Student: The target is a bacterial DUF1059 domain-containing protein, with this sequence: MKQNELGLKNGKWLIANCGNYPSESNCKVVLMAPDNQREDLLDAVVDHAVKCHGHANNRELRNEISKMLETMIVS

The starting antibody Fv is: VH: QVQLQQSDAELVKPGASVKISCKASGYTSPILFIHWVKQKPEQGLEWIGYILISSGSTKYNEKFKGKATLTADKSSSTAYMQLNSLTSEDSAVYFCKMDYPHYWGQGTTLTVSS VL: DIVMTQSQKFMSTSLGNRVSVTCKASQNIRYNVAWFQQKPGQSPKTLIYSASRRASGVPDRFTGSGSGTDFTLTINNVQSEDLAEYFCQQQYTDPLTFGGGTKLEIK

This is the structural model for those sequences.
Amino acid sequence: MKQNELGLKNGKWLIANCGNYPSESNCKVVLMAPDNQREDLLDAVVDHAVKCHGHANNRELRNEISKMLETMIVS
Amino acid sequence: QVQLQQSDAELVKPGASVKISCKASGYTSPILFIHWVKQKPEQGLEWIGYILISSGSTKYNEKFKGKATLTADKSSSTAYMQLNSLTSEDSAVYFCKMDYPHYWGQGTTLTVSS
Amino acid sequence: DIVMTQSQKFMSTSLGNRVSVTCKASQNIRYNVAWFQQKPGQSPKTLIYSASRRASGVPDRFTGSGSGTDFTLTINNVQSEDLAEYFCQQQYTDPLTFGGGTKLEIK
């Protein structure tokens, strides 16, 4: 599926891809948002990590997730 | 295979210090929290604190500040807990645990004997 | 600190029965509870996290339920190997406190 078939806004996007990391559940969830919604994306990814993987809910988890976000340009 | 291997049991005198190790293997995630838990015979479990291996960042249960010091060696994925000024109240089994994936170390028995 | 109360210290049951272990939090902790099994002489083993999710390798006869303040670990079709102590732990805020434990005996 091409990016424009998803209706994604042109510009910079942030991506969290669980598929890049080993997990007990072999998680393939991908979360993404435009760059100007970084904090909304982080909230969603932290909630996923805590609820679906059982990570401790703390500021250090959020900080590490923030460093792991990937960038994609939609054009 | 994810595994947490703890150092051997310790028999020490009051006033000494001890350093317990916890080596993680088989795990490749950049996010590795190691928690430490105390269990005395016939008593419950107490959370001591955690360390994030990658940064060395720590959080302590207030009860254990000054008693426990958590450190890590990122290159070997090993966490350490040093216990200072030991008394008989510190005699317990100490466990390390990952918050994710869900694995516990085998435990390290500490006996403080006069 | 959040107090986790397991009101039953001991429970006794027979093979094949259903048993429920309860845990009550002193404040709303949403789904942020884990359940651990500790067999005599062994380290704890994670059974349930996030109130109802089974850890890898845990038989489906172990189920977790509840939210807010009241949580239950249910063991269906109890087996002889379920002889253990069961602990809840809140994972909502530091310090991460445990319940006092419930020892399950099998007659």
């Amino acid at each position: 599926m091409k990016q424009n078939e998803l209706g994604l806004k042109n510009g910079k996007w942030l991506i969290a891809n669980c598929g890049n990391y080993p997990s007990e559940s072999n998680c393939k969830v991908v979360l993404m948002a435009p760059d100007n919604q970084r904090e909304d994306l982080l909230d969603a990814v932290v909630d996923h990590a805590v609820k679906c993987h059982g990570h401790a809910n703390n500021r250090e988890l959020r900080n590490e997730i923030s460093k792991m976000l990937e960038t994609m340009i939609v054009s | 295979q994810v595994q947490l291997q703890q150092s051997d049991a310790e028999l020490v005198k009051p006033g000494a210090s001890v350093k317990i190790s916890c080596k993680a293997s088989g795990y490749t995630s950049p996010i590795l929290f190691i928690h430490w838990v105390k269990q005395k015979p016939e008593q419950g479990l107490e959370w001591i604190g955690y360390i994030l291996i990658s940064s060395g960042s720590t959080k302590y249960n207030e009860k254990f500040k000054g008693k426990a010091t958590l450190t890590a060696d990122k290159s070997s994925s090993t966490a350490y807990m040093q216990l200072n000024s030991l008394t008989s109240e510190d005699s317990a089994v100490y466990f390390c645990k990952m918050d994710y994936p869900h694995y516990w170390g085998q435990g390290t028995t500490l006996t403080v004997s006069s | 600190d959040i107090v986790m109360t397991q009101s039953q210290k001991f429970m006794s049951t027979s093979l094949g029965n259903r048993v429920s272990v309860t845990c009550k939090a002193s404040q709303n902790i949403r789904y942020n509870v884990a359940w651990f099994q500790q067999k005599p002489g062994q380290s704890p083993k994670t059974l349930i996290y996030s109130a109802s999710r089974r850890a890898s390798g845990v038989p489906d006869r172990f189920t977790g339920s509840g939210s807010g303040t009241d949580f239950t670990l249910t063991i269906n079709n109890v087996q002889s190997e379920d002889l253990a102590e069961y602990f809840c732990q809140q994972q909502y805020t530091d310090p991460l406190t445990f319940g006092g434990g419930t020892k399950l005996e099998i007659k």

How does it sit?

Tutor: The structures and outcomes here are all computational predictions, not measurements. H: and L: mark heavy- and light-chain residues, numbered sequentially along each chain; unprefixed residues are the target's.

H:Pro30, H:Ile31 and H:Phe33 cover a patch around Leu61, Glu64 and Met68. CDR-H3 lies against Glu24 and the stretch from His53 to Ala56. The light chain hydrogen-bonds to Asp47 and to the backbone from Val50 to Cys52.

Student: What does H:F33I/H:Y100F do?

Tutor: Predicted binding is reduced. H:Phe33 originally rests on Asn58, Glu60 and Leu61, while H:Tyr100 hydrogen-bonds to His53 and the Glu24 backbone. The mutant gives up a ring at one site and a hydroxyl at the other. Its placement is too uncertain to read contacts, and either loss could matter.

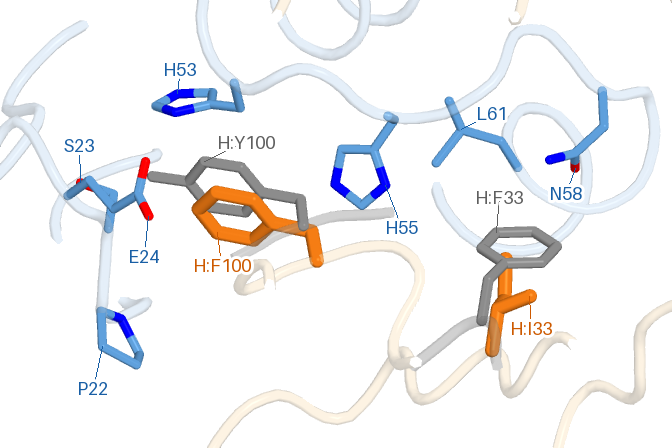
H:F33I/H:Y100F near target residues including Glu24, His53 and Leu61, with old side chains gray, new ones orange and the target's blue. The close-ups each come from a single predicted structure, whose polar contacts are dashed; the text goes by what most predictions agree on, which may be fewer bonds.

Student: And H:F33I/H:H102V?

Tutor: This is also a poorer predicted binder, with no reliable pose. In the starting design, H:His102 of CDR-H3 hydrogen-bonds to Glu24 and the His53 backbone. Valine has no polar side chain to offer, but the accompanying loss of H:Phe33 prevents assigning blame.

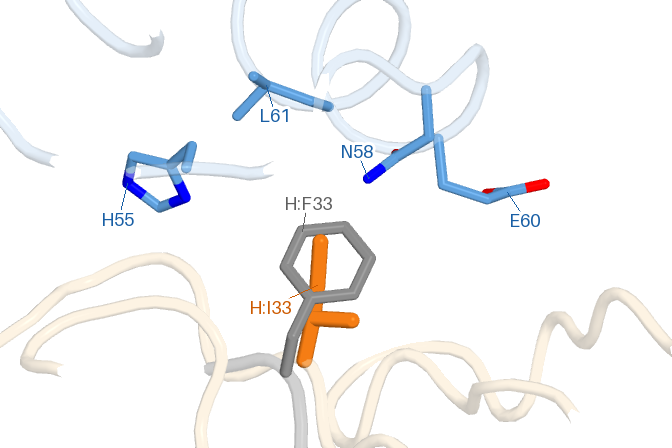
H:F33I beside His55, Asn58, Glu60 and Leu61.

Student: What about L:R30Y in CDR-L1?

Tutor: Predicted binding is unchanged. The arginine only grazes Asp47 and the tyrosine finds no lasting partner, so this position seems peripheral.

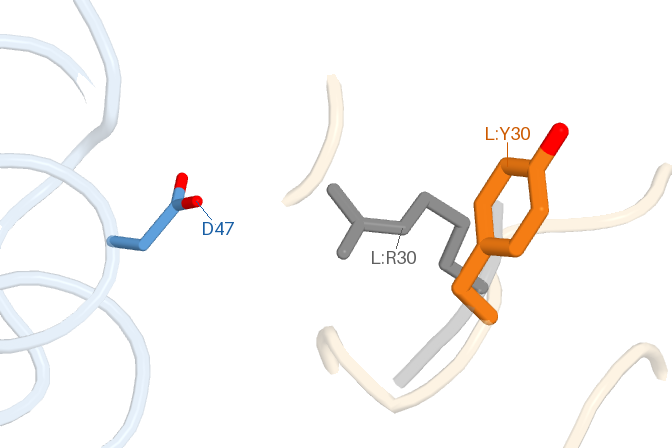
L:R30Y near Asp47.

Student: How does H:I31L/H:S57I fare?

Tutor: Computed binding stays about level. Leucine keeps isoleucine's contacts with Leu61, Glu64 and Met68 and also reaches His55 and Ile65. In CDR-H2, H:Ile57 leans on Glu60, which serine hardly reached. The added contact brings no net gain, so the starting design remains the current lead.

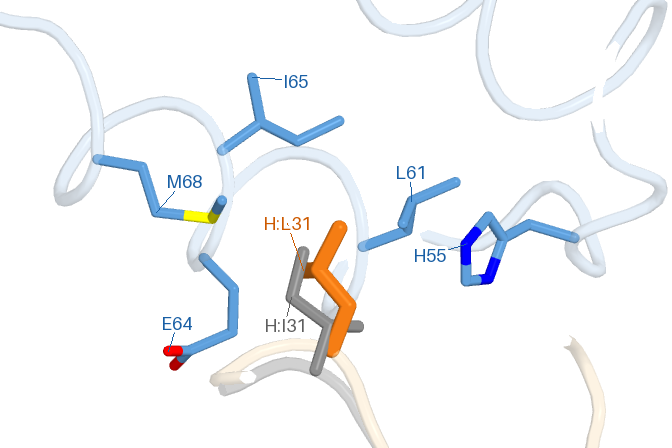
H:I31L among His55, Leu61, Glu64, Ile65 and Met68.

Student: What happens with H:F33H alone?

Tutor: Computed binding goes down sharply, and no dependable pose emerges. Histidine is smaller and more polar than phenylalanine, so I infer that the surface around Leu61 prefers a broad, nonpolar ring.

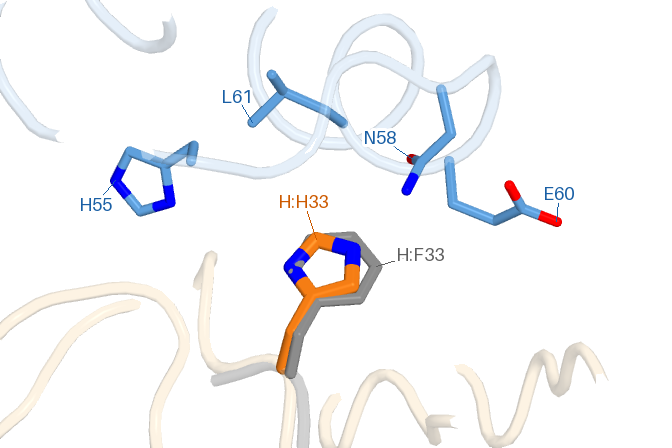
H:F33H beside His55, Asn58, Glu60 and Leu61.

Student: And H:F33Y/L:Y31D?

Tutor: The calculation disfavors it, and its contacts are uncertain. L:Tyr31 normally hydrogen-bonds to Asp47 and lies against Lys51, and an aspartate there might repel Asp47. The added hydroxyl at H:33 could also fit badly, but this pair cannot separate the effects.

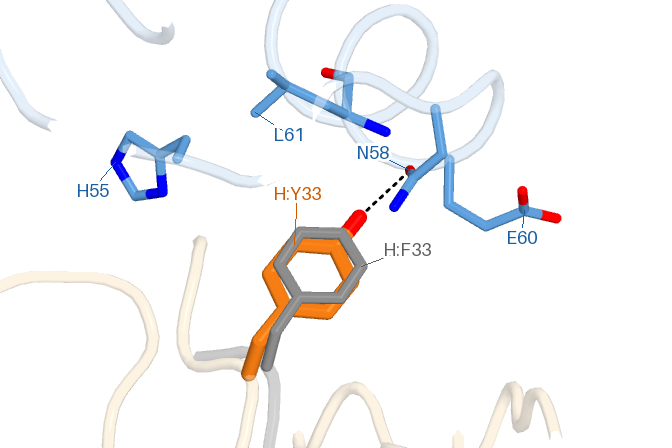
H:F33Y beside His55, Asn58, Glu60 and Leu61.

Student: What about H:I31L/H:Y100D?

Tutor: Predicted binding is improved, and this becomes the current lead. H:Leu31 again extends to His55 and Ile65. H:Asp100 keeps the hydrogen bonds to His53 and the Glu24 backbone, though it leaves His55 and brings a like charge near Glu24. H:Asp99 gains a hydrogen bond to His55, and H:His102 and L:Ser56 gain bonds to Glu24, while H:Phe33 slips off Asn58.

A smaller residue may let its neighbors settle closer, but neither change is tested alone, so the credit goes to the pair.

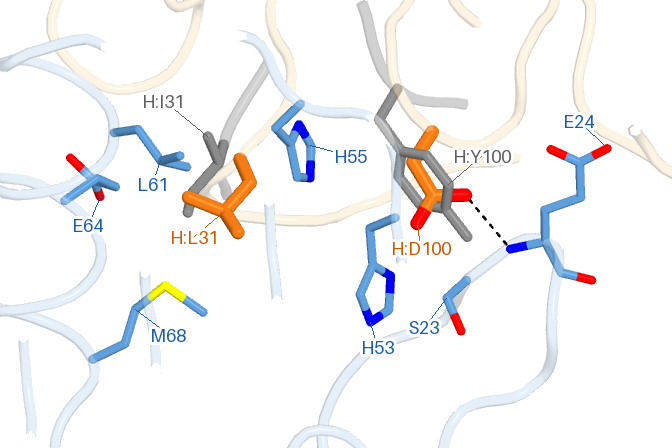
H:I31L/H:Y100D with target residues including Glu24, His53, His55 and Leu61.

Student: What does L:N32V do on that background?

Tutor: The mutant is expected to be a stronger binder and takes over as the current lead. Asparagine scarcely meets Val50, whereas valine nestles against it. In CDR-L3, L:Gln91 now touches Ala56, and the backbones of L:Gln91 and L:Tyr92 hydrogen-bond to Asn57, although H:Tyr50 loses a bond to Asn58. Matching one nonpolar side chain with another plausibly seats the light chain better.

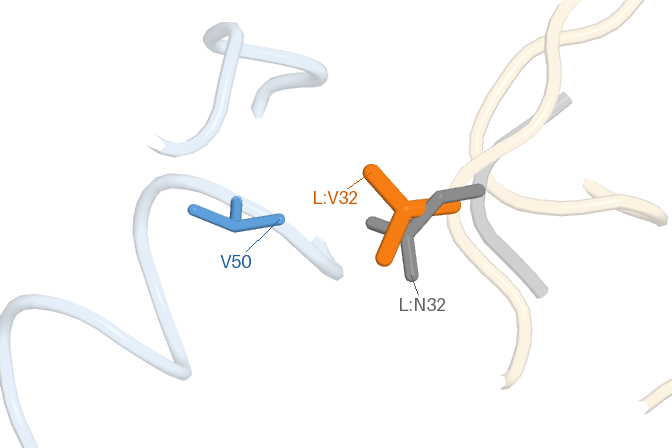
L:N32V beside Val50.

Student: And H:T58Y?

Tutor: The calculation sees essentially no difference. Neither residue at this CDR-H2 position stays in contact with the target, so the larger ring has nothing evident to contribute.

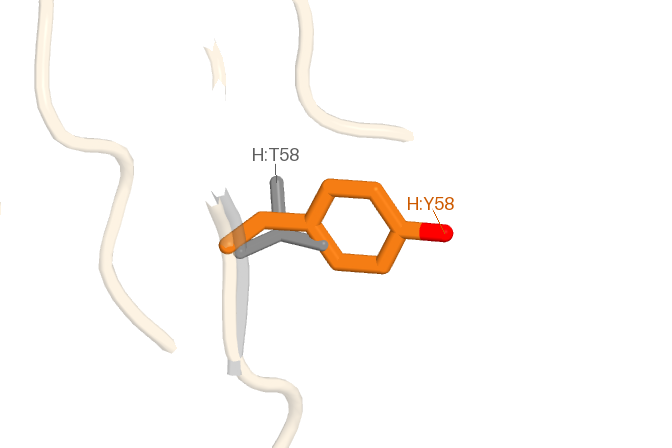
H:T58Y, with no target residue close enough to be drawn.

Student: How about H:F33H/H:D100E?

Tutor: It is a much poorer predicted binder. H:His33 hydrogen-bonds to Asn58 but abandons the packing on Glu60 and Leu61. H:Tyr50 shifts away from Glu60, H:Leu52 leaves Glu64, and H:Asp99 loses its bond to His55. H:Glu100 largely preserves aspartate's contacts. Since H:F33H is damaging alone, it is the likelier cause: a new hydrogen bond seems a poor trade for that packing.

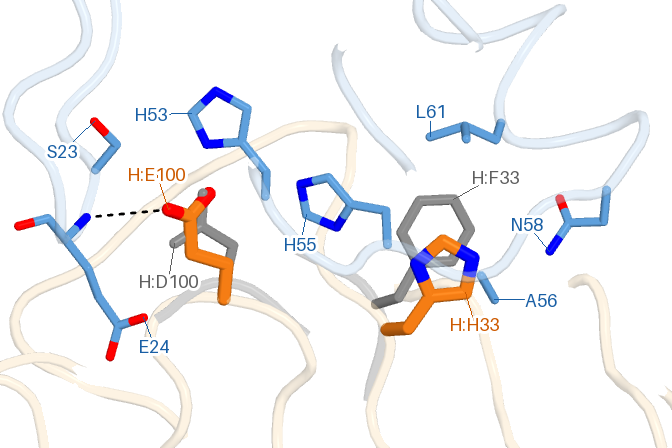
H:F33H/H:D100E with target residues including Glu24, His53, Asn58 and Leu61.

Student: What about L:Y92N/L:D94E in CDR-L3?

Tutor: Computed binding goes up, making this the current lead. L:Asn92 keeps the bond to Asn57, which uses the binder's backbone and so needs no tyrosine ring. L:Asp94 only brushes Asn58, but the longer glutamate hydrogen-bonds to the Arg59 backbone. That reach may outweigh H:Asp99 again losing its bond to His55, though neither change is isolated.

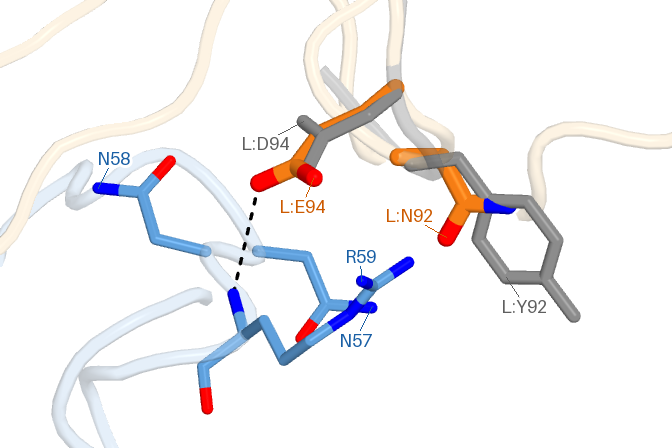
L:Y92N/L:D94E beside Asn57, Asn58 and Arg59.

Student: What does H:D100S do?

Tutor: Predicted binding holds steady. Serine gives up aspartate's contacts with Ser23 and Glu24, but also removes the like charge near Glu24. It hydrogen-bonds to the His53 backbone and touches His55, while H:Asp99 regains its bond to His55. A negative charge therefore seems unnecessary here. The current lead keeps aspartate.

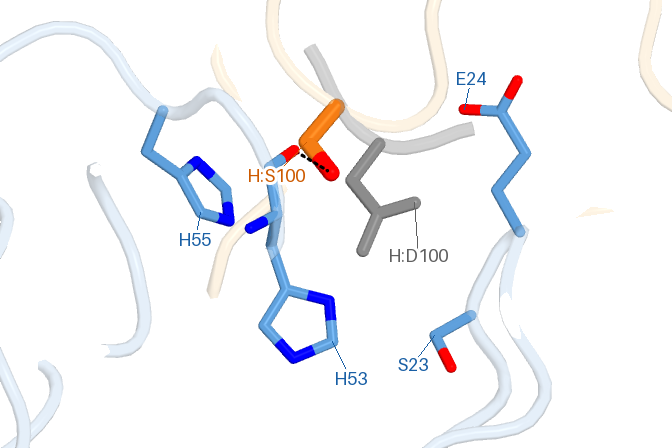
H:D100S among Ser23, Glu24, His53 and His55.

Student: And H:L31P?

Tutor: This is expected to be a weaker binder. Proline still touches His55, Glu64 and Met68 but no longer reaches Leu61 or Ile65. H:Pro101 also leaves Glu24, and a new bond from H:Ser29 to the Pro22 backbone does not compensate. Proline probably covers too little of the hydrophobic patch and may constrain CDR-H1.

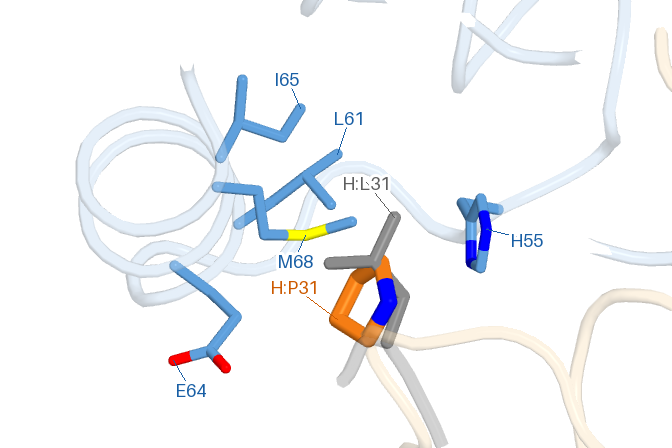
H:L31P among His55, Leu61, Glu64, Ile65 and Met68.

Student: How does H:S57N/L:S56N compare?

Tutor: Predicted binding is unchanged. Both asparagines keep the serines' contacts and add hydrogen bonds, H:Asn57 to Glu60 and L:Asn56 to the Glu24 backbone. Such bonds may merely replace ones to water, which would explain the lack of gain.

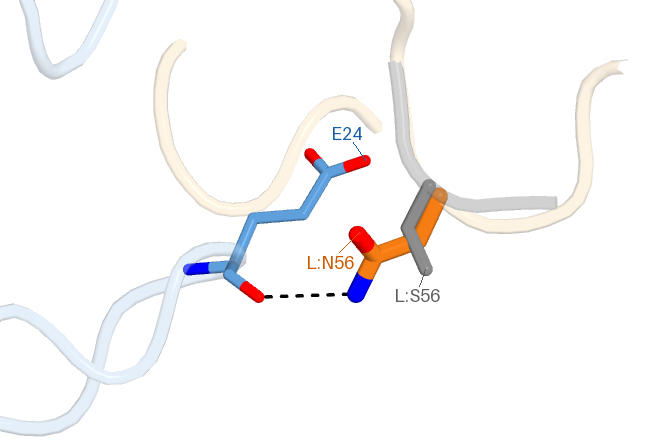
L:S56N beside Glu24.

Student: What about H:Y27M/H:D99M?

Tutor: The calculation neither favors nor disfavors it. H:Met27 rests on Pro22 as tyrosine does. H:Met99 stays against His55 but cannot make aspartate's bond to the Ala56 backbone. H:Ser57 gains a bond to Glu60, while H:Ser54 loses one to Glu64 and H:His102 one to Glu24. The contacts do not explain why these losses cost so little.

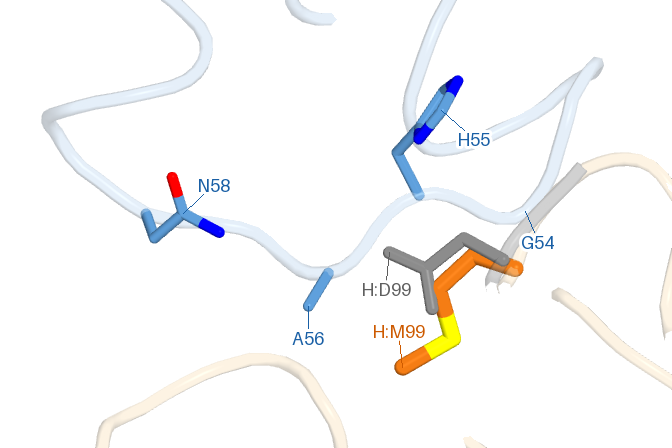
H:D99M near Gly54, His55, Ala56 and Asn58.

Student: And H:P101V?

Tutor: Computed binding stays about the same. Valine draws back from Glu24, where proline sits, and H:Asp100 loses its hold on Ser23 and the Glu24 backbone. H:Asp99 gains bonds to His55 and Asn58, so CDR-H3 appears to exchange one set of contacts for another.

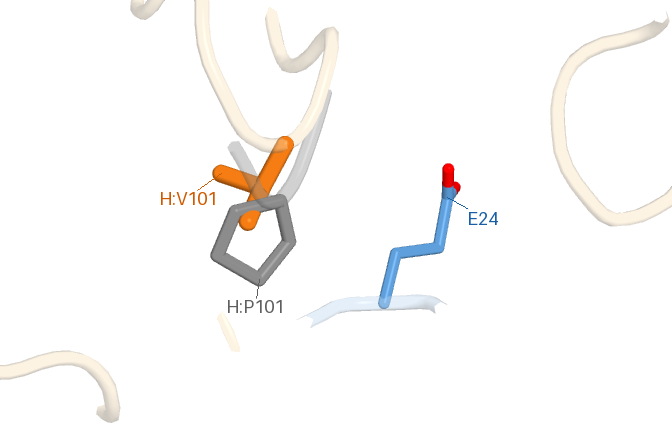
H:P101V beside Glu24.

Student: Which design comes out best overall?

Tutor: The one carrying H:I31L/H:Y100D, L:N32V and L:Y92N/L:D94E. It is a far better predicted binder than the start, although its modelled interface is only moderately certain. Its sequence is: VH: QVQLQQSDAELVKPGASVKISCKASGYTSPLLFIHWVKQKPEQGLEWIGYILISSGSTKYNEKFKGKATLTADKSSSTAYMQLNSLTSEDSAVYFCKMDDPHYWGQGTTLTVSS VL: DIVMTQSQKFMSTSLGNRVSVTCKASQNIRYVVAWFQQKPGQSPKTLIYSASRRASGVPDRFTGSGSGTDFTLTINNVQSEDLAEYFCQQQNTEPLTFGGGTKLEIK

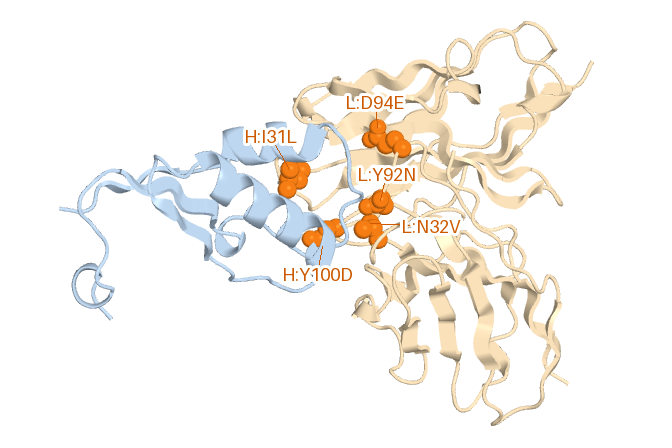
The final complex, with the target pale blue, the binder pale orange and side chains that differ from the start as orange spheres.

Student: So what does this target want from a binder?

Tutor: The predictions favor nonpolar packing at key spots: phenylalanine at H:33 against Leu61, an aliphatic side chain such as leucine at H:31 across Leu61, Ile65 and Met68, and valine at L:32 against Val50.

Around these, the favored design has polar contacts. A small polar residue at H:100, aspartate or serine, meets His53, and H:His102 meets Glu24. L:Tyr31 bonds to Asp47, while L:Tyr49, L:Ser50 and L:Arg53 hold the backbone from Val50 to Cys52, though those last residues are never varied. CDR-L3 meets Asn57 through its backbone and reaches Arg59 with glutamate at L:94.

The calculations argue against proline at H:31 and against replacing H:Phe33, most clearly with histidine. They offer little reward for aromatic rings at L:30 or H:58, or for extra hydrogen bonds from H:57 and L:56.